Interviewer: A tryptophan sits among the helices of this site on a tetratricopeptide repeat protein from Pseudomonadota. Our binder is an antibody Fv, numbered sequentially along each chain.

The target sequence is: MPILLEQAEHIQPDAMSWFQLGAAYGDLGQSEQAIKSYEKALNLDPEYDLAMFNLGGVYWNRGSIVEALDIWRRAIERFPDHELTAKLQRDFPQFFPRDID

The starting heavy and light chains are: VH: DVQLQESGPSLVKPSQTLSLTCSVTGDSSGSIMYSWIRKFPGNRLEYMGYVFYFGQTLYNPSLKSRISITRDTSKNQYYLDLNSVTTEDTATYYCANGSLEYWGQGTLVTVSA VL: DIVLTQSPATLSVTPGNSVSLSCRASQSVGNLLHWYQQKSHESPRLLIKFASELVSGIPSRFSGSGSGTDFTLSINSVETEDFGMYFCQQSYTPLGTFGGGTKLEIK

How do they meet?

Designer: That tryptophan, target W60, touches heavy M33, heavy F52 and light P94. Heavy CDR-H2 lies along the target helix carrying N54, G57 and N61, while CDR-H1 meets target K87, R90 and D91. Light F50 reaches target Q94 in a loop. All these structures are predictions, and the changes in binding are computed from them, not measured.

Interviewer: The first trial is heavy M33->W, in CDR-H1. What happens?

Designer: It is predicted to destabilize the complex severely. Methionine rests against target W60, whereas the tryptophan variant has no reliable placement. A rigid double ring may not fit where a flexible side chain does. The starting design remains the baseline.

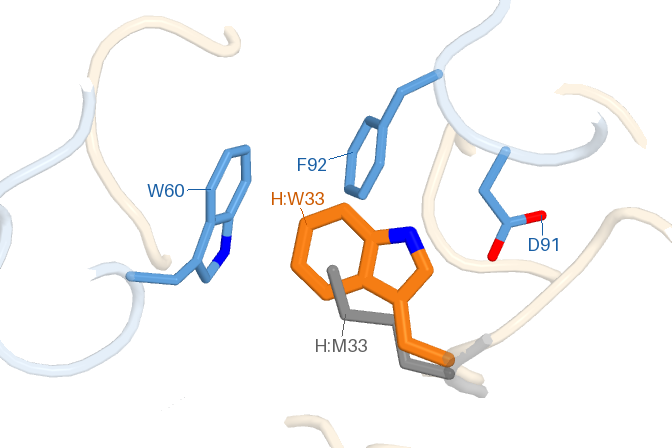
Heavy M33->W is overlaid on the baseline pose near target W60, D91 and F92, with the old side chain gray, the new one orange and target residues blue. Here and below, any dashes link polar atoms that lie close in one sampled model; only those that persist from model to model count as bonds in the text.

Interviewer: And heavy I32->F together with heavy M33->W?

Designer: Again, a large destabilization is predicted. Heavy I32 nestles among target L84, K87, L88 and D91, but the variant's pose is uncertain. The tryptophan is disruptive alone, so we cannot judge the phenylalanine separately. Neither is kept.

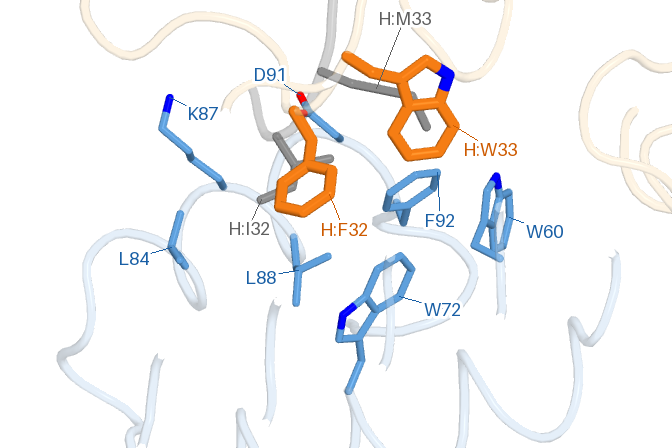
Heavy I32->F and M33->W are shown with target W60, L84, K87, L88 and D91.

Interviewer: What about light L32->S in CDR-L1 with light F50->L in CDR-L2?

Designer: The pair is predicted to stabilize the complex and becomes the baseline. Light L32 has no consistent target contact, but serine touches target Q94, which leucine at light 50 still reaches. Light S91 gains hydrogen bonds to Q94, and heavy I32 picks up target F92, though heavy F54 loses target L84. Smaller side chains may let the target loop settle closer, but neither substitution can take the credit alone.

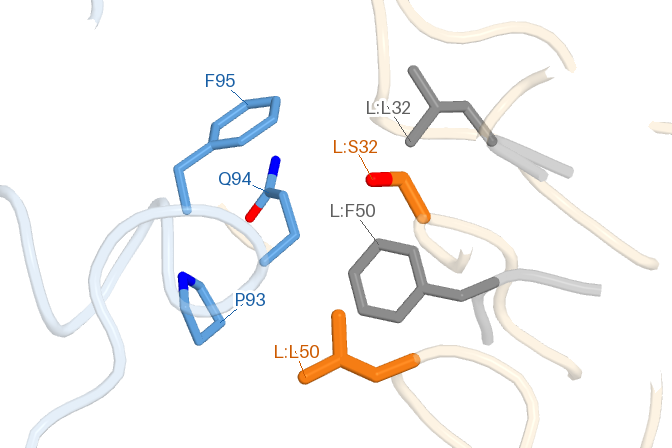
Light L32->S and F50->L appear beside target P93, Q94 and F95.

Interviewer: Next is heavy I32->P with heavy F54->I, in CDR-H1 and CDR-H2.

Designer: These are predicted to destabilize the complex greatly, and both are dropped. In the baseline, heavy I32 makes a backbone hydrogen bond to target D91, and heavy F54 covers target F53, N54 and G57. The variant cannot be placed with confidence. Proline lacks a backbone NH and isoleucine lacks a flat ring, so either could be responsible.

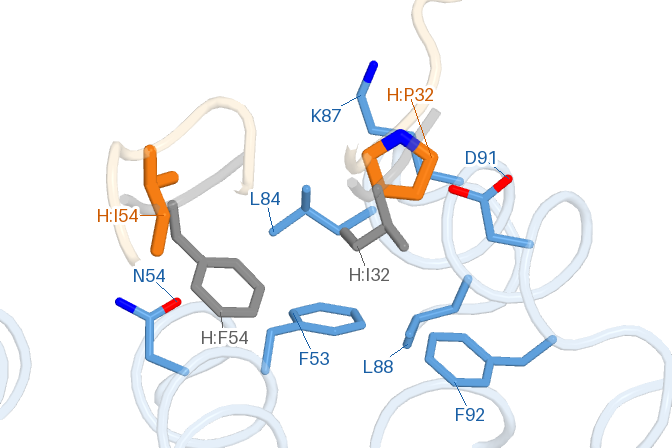
Heavy I32->P and F54->I are overlaid on the baseline pose near target F53, N54, L88 and D91.

Interviewer: How does heavy T57->K fare in CDR-H2?

Designer: Predicted stability is essentially unchanged. Both residues hydrogen-bond to target N61 through the backbone, which probably explains the tolerance. Heavy F52 gains contact with target F92 without evident benefit, and threonine stays.

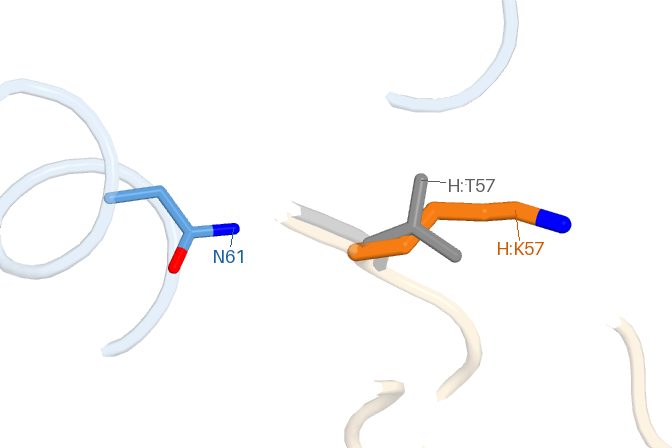
Heavy T57->K is shown with target N61.

Interviewer: And its neighbor, heavy L58->I?

Designer: That is predicted to destabilize the complex sharply. Isoleucine touches target N61 just as leucine does, but the backbone hydrogen bond from heavy T57 to N61 disappears. Branching closer to the backbone may shift this stretch of the chain. We keep leucine.

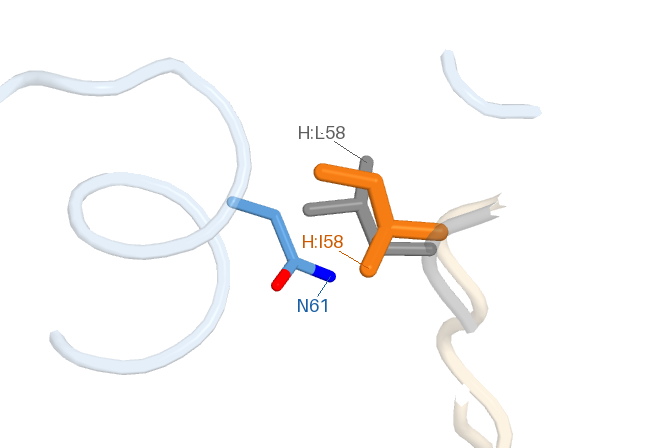
Heavy L58->I appears next to target N61.

Interviewer: What does heavy F52->E do, also in CDR-H2?

Designer: The prediction is a strongly destabilized complex. Phenylalanine lies against target G57, W60 and W72, while the glutamate variant finds no dependable pose. Glycine leaves room for a ring and the tryptophans offer nonpolar surface, likely a poor home for a carboxylate. The baseline stands.

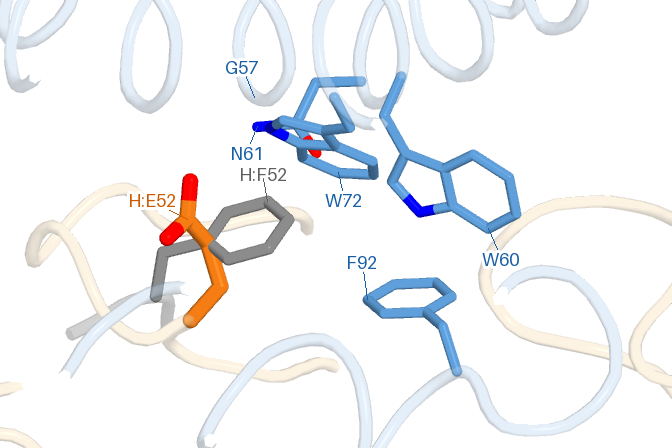
Heavy F52->E is overlaid on the baseline pose near target G57, W60 and W72.

Interviewer: Take heavy S31->A, in CDR-H1.

Designer: It is predicted to destabilize the complex, though less drastically. Serine hydrogen-bonds to target D91, whereas alanine only grazes target K87, R90 and D91. Removing the hydroxyl apparently deprives the aspartate of a useful partner, so serine stays.

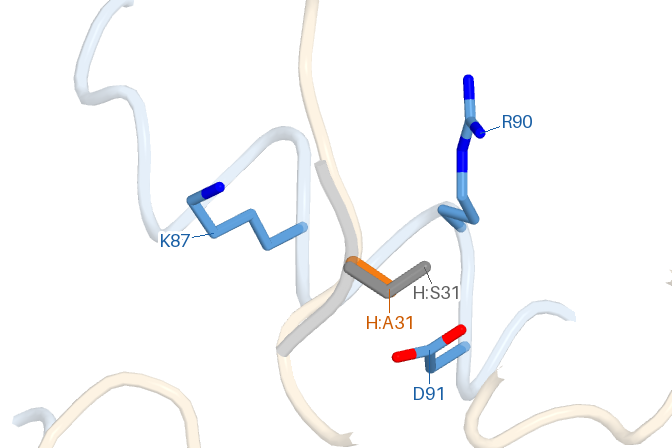
Heavy S31->A is shown with target K87, R90 and D91.

Interviewer: What about heavy S99->H, in CDR-H3?

Designer: A major destabilization is predicted. Serine sits against target D91, but the histidine variant adopts another pose, with the histidine hydrogen-bonding to target D14 and touching M16. The ring may be too large for the original spot, and its new contacts evidently do not compensate. It is discarded.

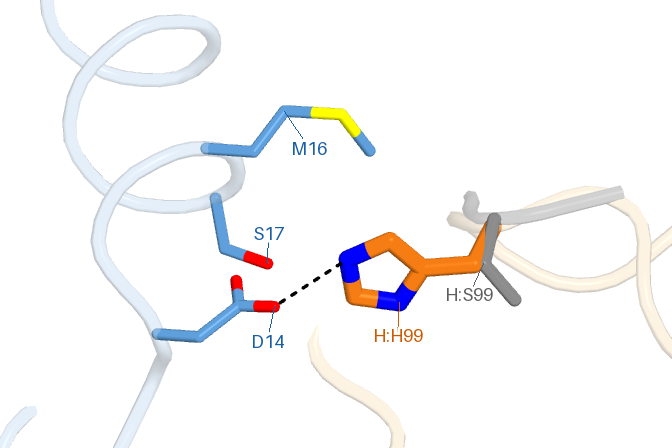
Heavy S99->H is shown near target D14, M16 and S17, with the old binder laid onto the variant's pose.

Interviewer: And heavy F52->N?

Designer: This is predicted to destabilize the complex severely, and phenylalanine stays. With asparagine replacing the ring against target G57, W60 and W72, no trustworthy pose emerges. Since asparagine is neutral, charge alone is unlikely to explain the glutamate result. Both remove a broad nonpolar surface.

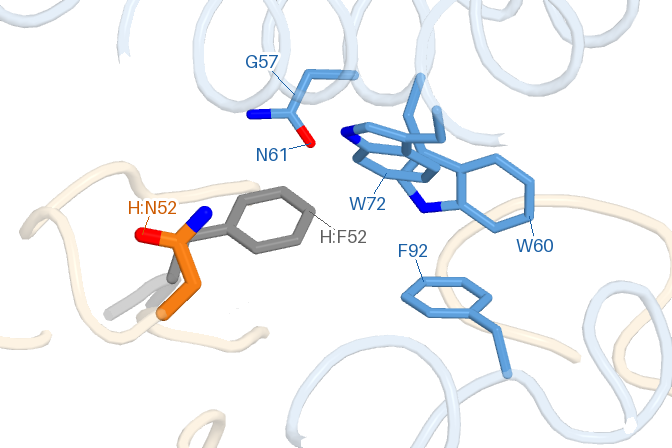
Heavy F52->N is overlaid on the baseline pose beside target G57, W60 and W72.

Interviewer: Now heavy G98->D in CDR-H3, with light P94->K in CDR-L3?

Designer: Together they are predicted to destabilize the complex greatly. In the baseline, heavy G98 skims target D91 and light P94 leans on target W60 and I65. The variant's placement is unresolved. Aspartate could repel D91, and lysine could spoil the nonpolar contact, but the effects cannot be separated. Neither carries forward.

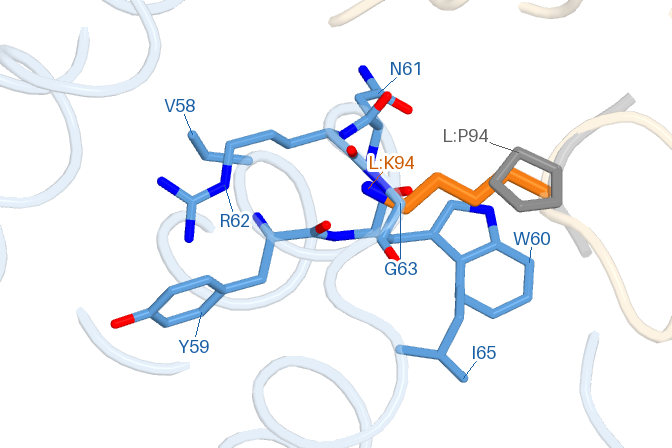
Light P94->K is overlaid on the baseline pose near target W60, N61 and I65.

Interviewer: How about heavy Q56->D, in CDR-H2?

Designer: Here the substitution is predicted to stabilize the complex, giving a new baseline. Glutamine hydrogen-bonds to the backbone of target N54 and V58. Aspartate gives that up, touches target G26 and sits near the like charge of target D27, so its own contacts do not explain the gain. Its neighbors may: heavy Y53 now hydrogen-bonds to target N54, and heavy F54 reaches target V58. Perhaps the shorter side chain lets them settle against the helix.

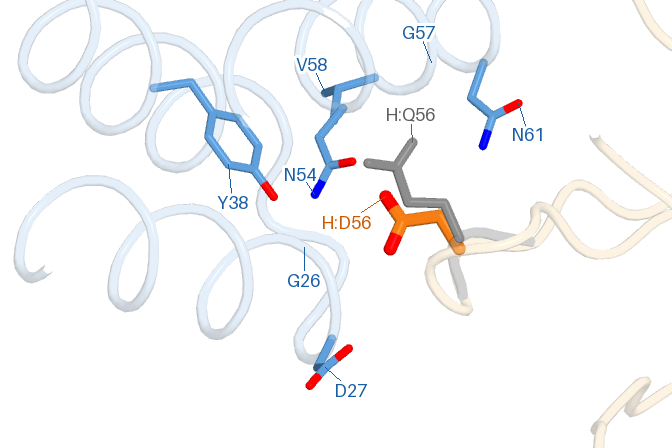
Heavy Q56->D appears with target G26, D27, N54 and V58.

Interviewer: What does heavy M33->W do on this baseline?

Designer: It is still predicted to destabilize the complex severely. Methionine now touches target F92 and makes a backbone hydrogen bond to target D91, while tryptophan again leaves the pose undetermined. Crowding remains a plausible reason, and methionine stays.

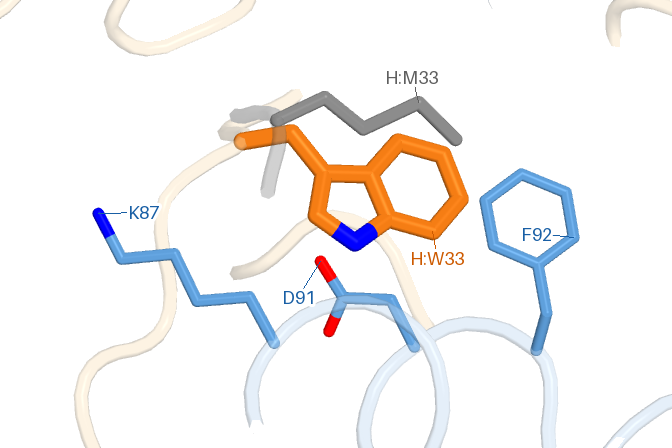
Heavy M33->W is overlaid on the baseline pose near target K87, D91 and F92.

Interviewer: And heavy L58->T with light T93->S, in CDR-L3?

Designer: The model predicts a large destabilization, so the baseline holds. Light 93 only brushes target W60 either way. Threonine at heavy 58 replaces leucine's packing with a hydrogen bond to target N61, but heavy T57 loses its backbone bond to N61. Threonine branches near the backbone like isoleucine, suggesting a shared cause, although the light substitution may contribute.

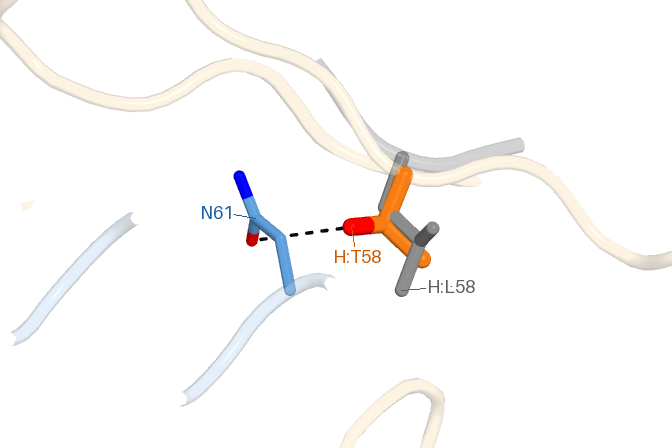
Heavy L58->T is shown beside target N61.

Interviewer: What follows from heavy S31->D with heavy G98->Y?

Designer: The complex is predicted to be much less stable, and both are dropped. Heavy S31 hydrogen-bonds to target D91 and heavy G98 lies just within its reach, but the variant has no convincing pose. Aspartate could repel D91, tyrosine could crowd it, or both.

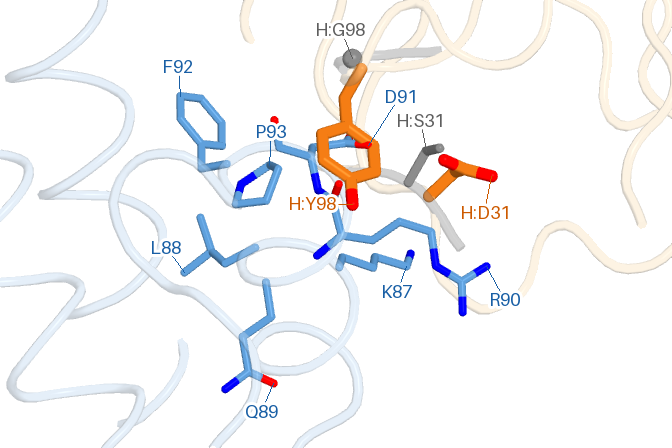
Heavy S31->D and G98->Y are overlaid on the baseline pose near target R90, D91 and F92.

Interviewer: How does heavy F54->V do?

Designer: It is predicted to destabilize the complex. Phenylalanine spans target N54, G57 and V58, whereas valine makes only glancing contact with target D27 and N54. Heavy Y53 loses its bond to the N54 backbone, and heavy T57 its bond to target N61. The ring seems to help seat the whole loop, so it stays.

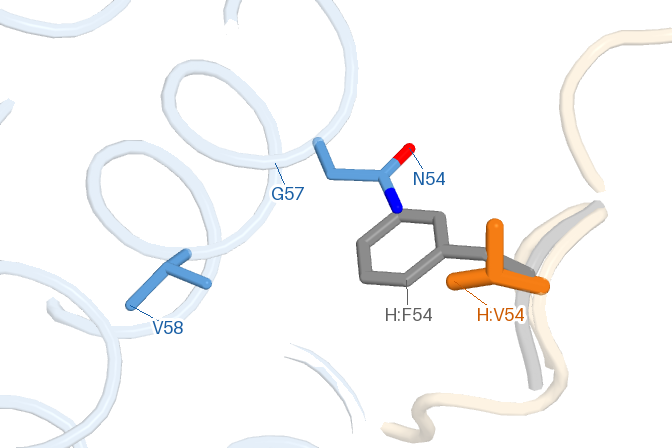
Heavy F54->V appears with target N54, G57 and V58.

Interviewer: And heavy Y53->W in CDR-H2 with light S91->P in CDR-L3?

Designer: This pair is predicted to stabilize the complex, and both are kept. Tryptophan gives up tyrosine's hydrogen bonds to target N54 but spreads across target F53, N54 and L84. Proline retains the backbone hydrogen bond to target Q94 and trades serine's side-chain bond for packing. Heavy M33 loses its backbone bond to target D91. Better surface fit may outweigh these losses, though each substitution's share is unknown.

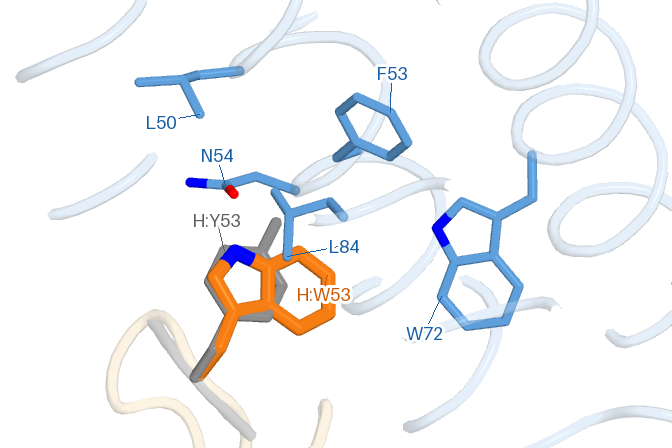
Heavy Y53->W is shown with target F53, N54, W72 and L84.

Interviewer: Which design comes out best overall?

Designer: The one carrying heavy Y53->W and Q56->D with light L32->S, F50->L and S91->P. Its modelled interface is confident, and it is predicted to form a far more stable complex than the start.

Its sequences are: VH: DVQLQESGPSLVKPSQTLSLTCSVTGDSSGSIMYSWIRKFPGNRLEYMGYVFWFGDTLYNPSLKSRISITRDTSKNQYYLDLNSVTTEDTATYYCANGSLEYWGQGTLVTVSA VL: DIVLTQSPATLSVTPGNSVSLSCRASQSVGNSLHWYQQKSHESPRLLIKLASELVSGIPSRFSGSGSGTDFTLSINSVETEDFGMYFCQQPYTPLGTFGGGTKLEIK

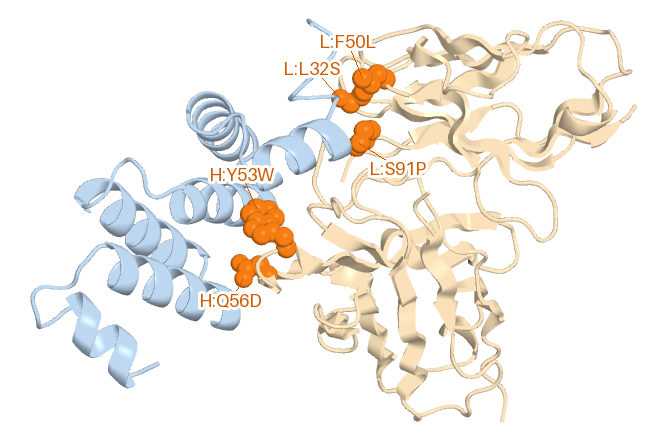
The whole final complex has the target in pale blue, the binder in pale orange and side chains that differ from the start as orange spheres.

Interviewer: So what does this target want from a binder?

Designer: The predictions favor aromatic rings at heavy 52, 53 and 54, covering the target surface around N54, G57 and W60. Beside target N61, they favor leucine at heavy 58 and an intact backbone hydrogen bond from heavy 57. Aspartate does better than glutamine at heavy 56, possibly by making room.

Around target D91, they favor a hydroxyl at heavy 31 and a small residue at heavy 99, with heavy I32 and M33 supplying nonpolar contact and heavy D27 retaining its salt bridge to target R90. Around target Q94, they favor compact side chains: light S32, L50 and P91, each introduced as part of a pair.

They disfavor polar replacements at heavy 52, valine at heavy 54, branching near the backbone at heavy 58, and bulky rings at heavy 33 or 99. Extra bulk or negative charge at heavy 98 also looks risky, though it appears only alongside other substitutions.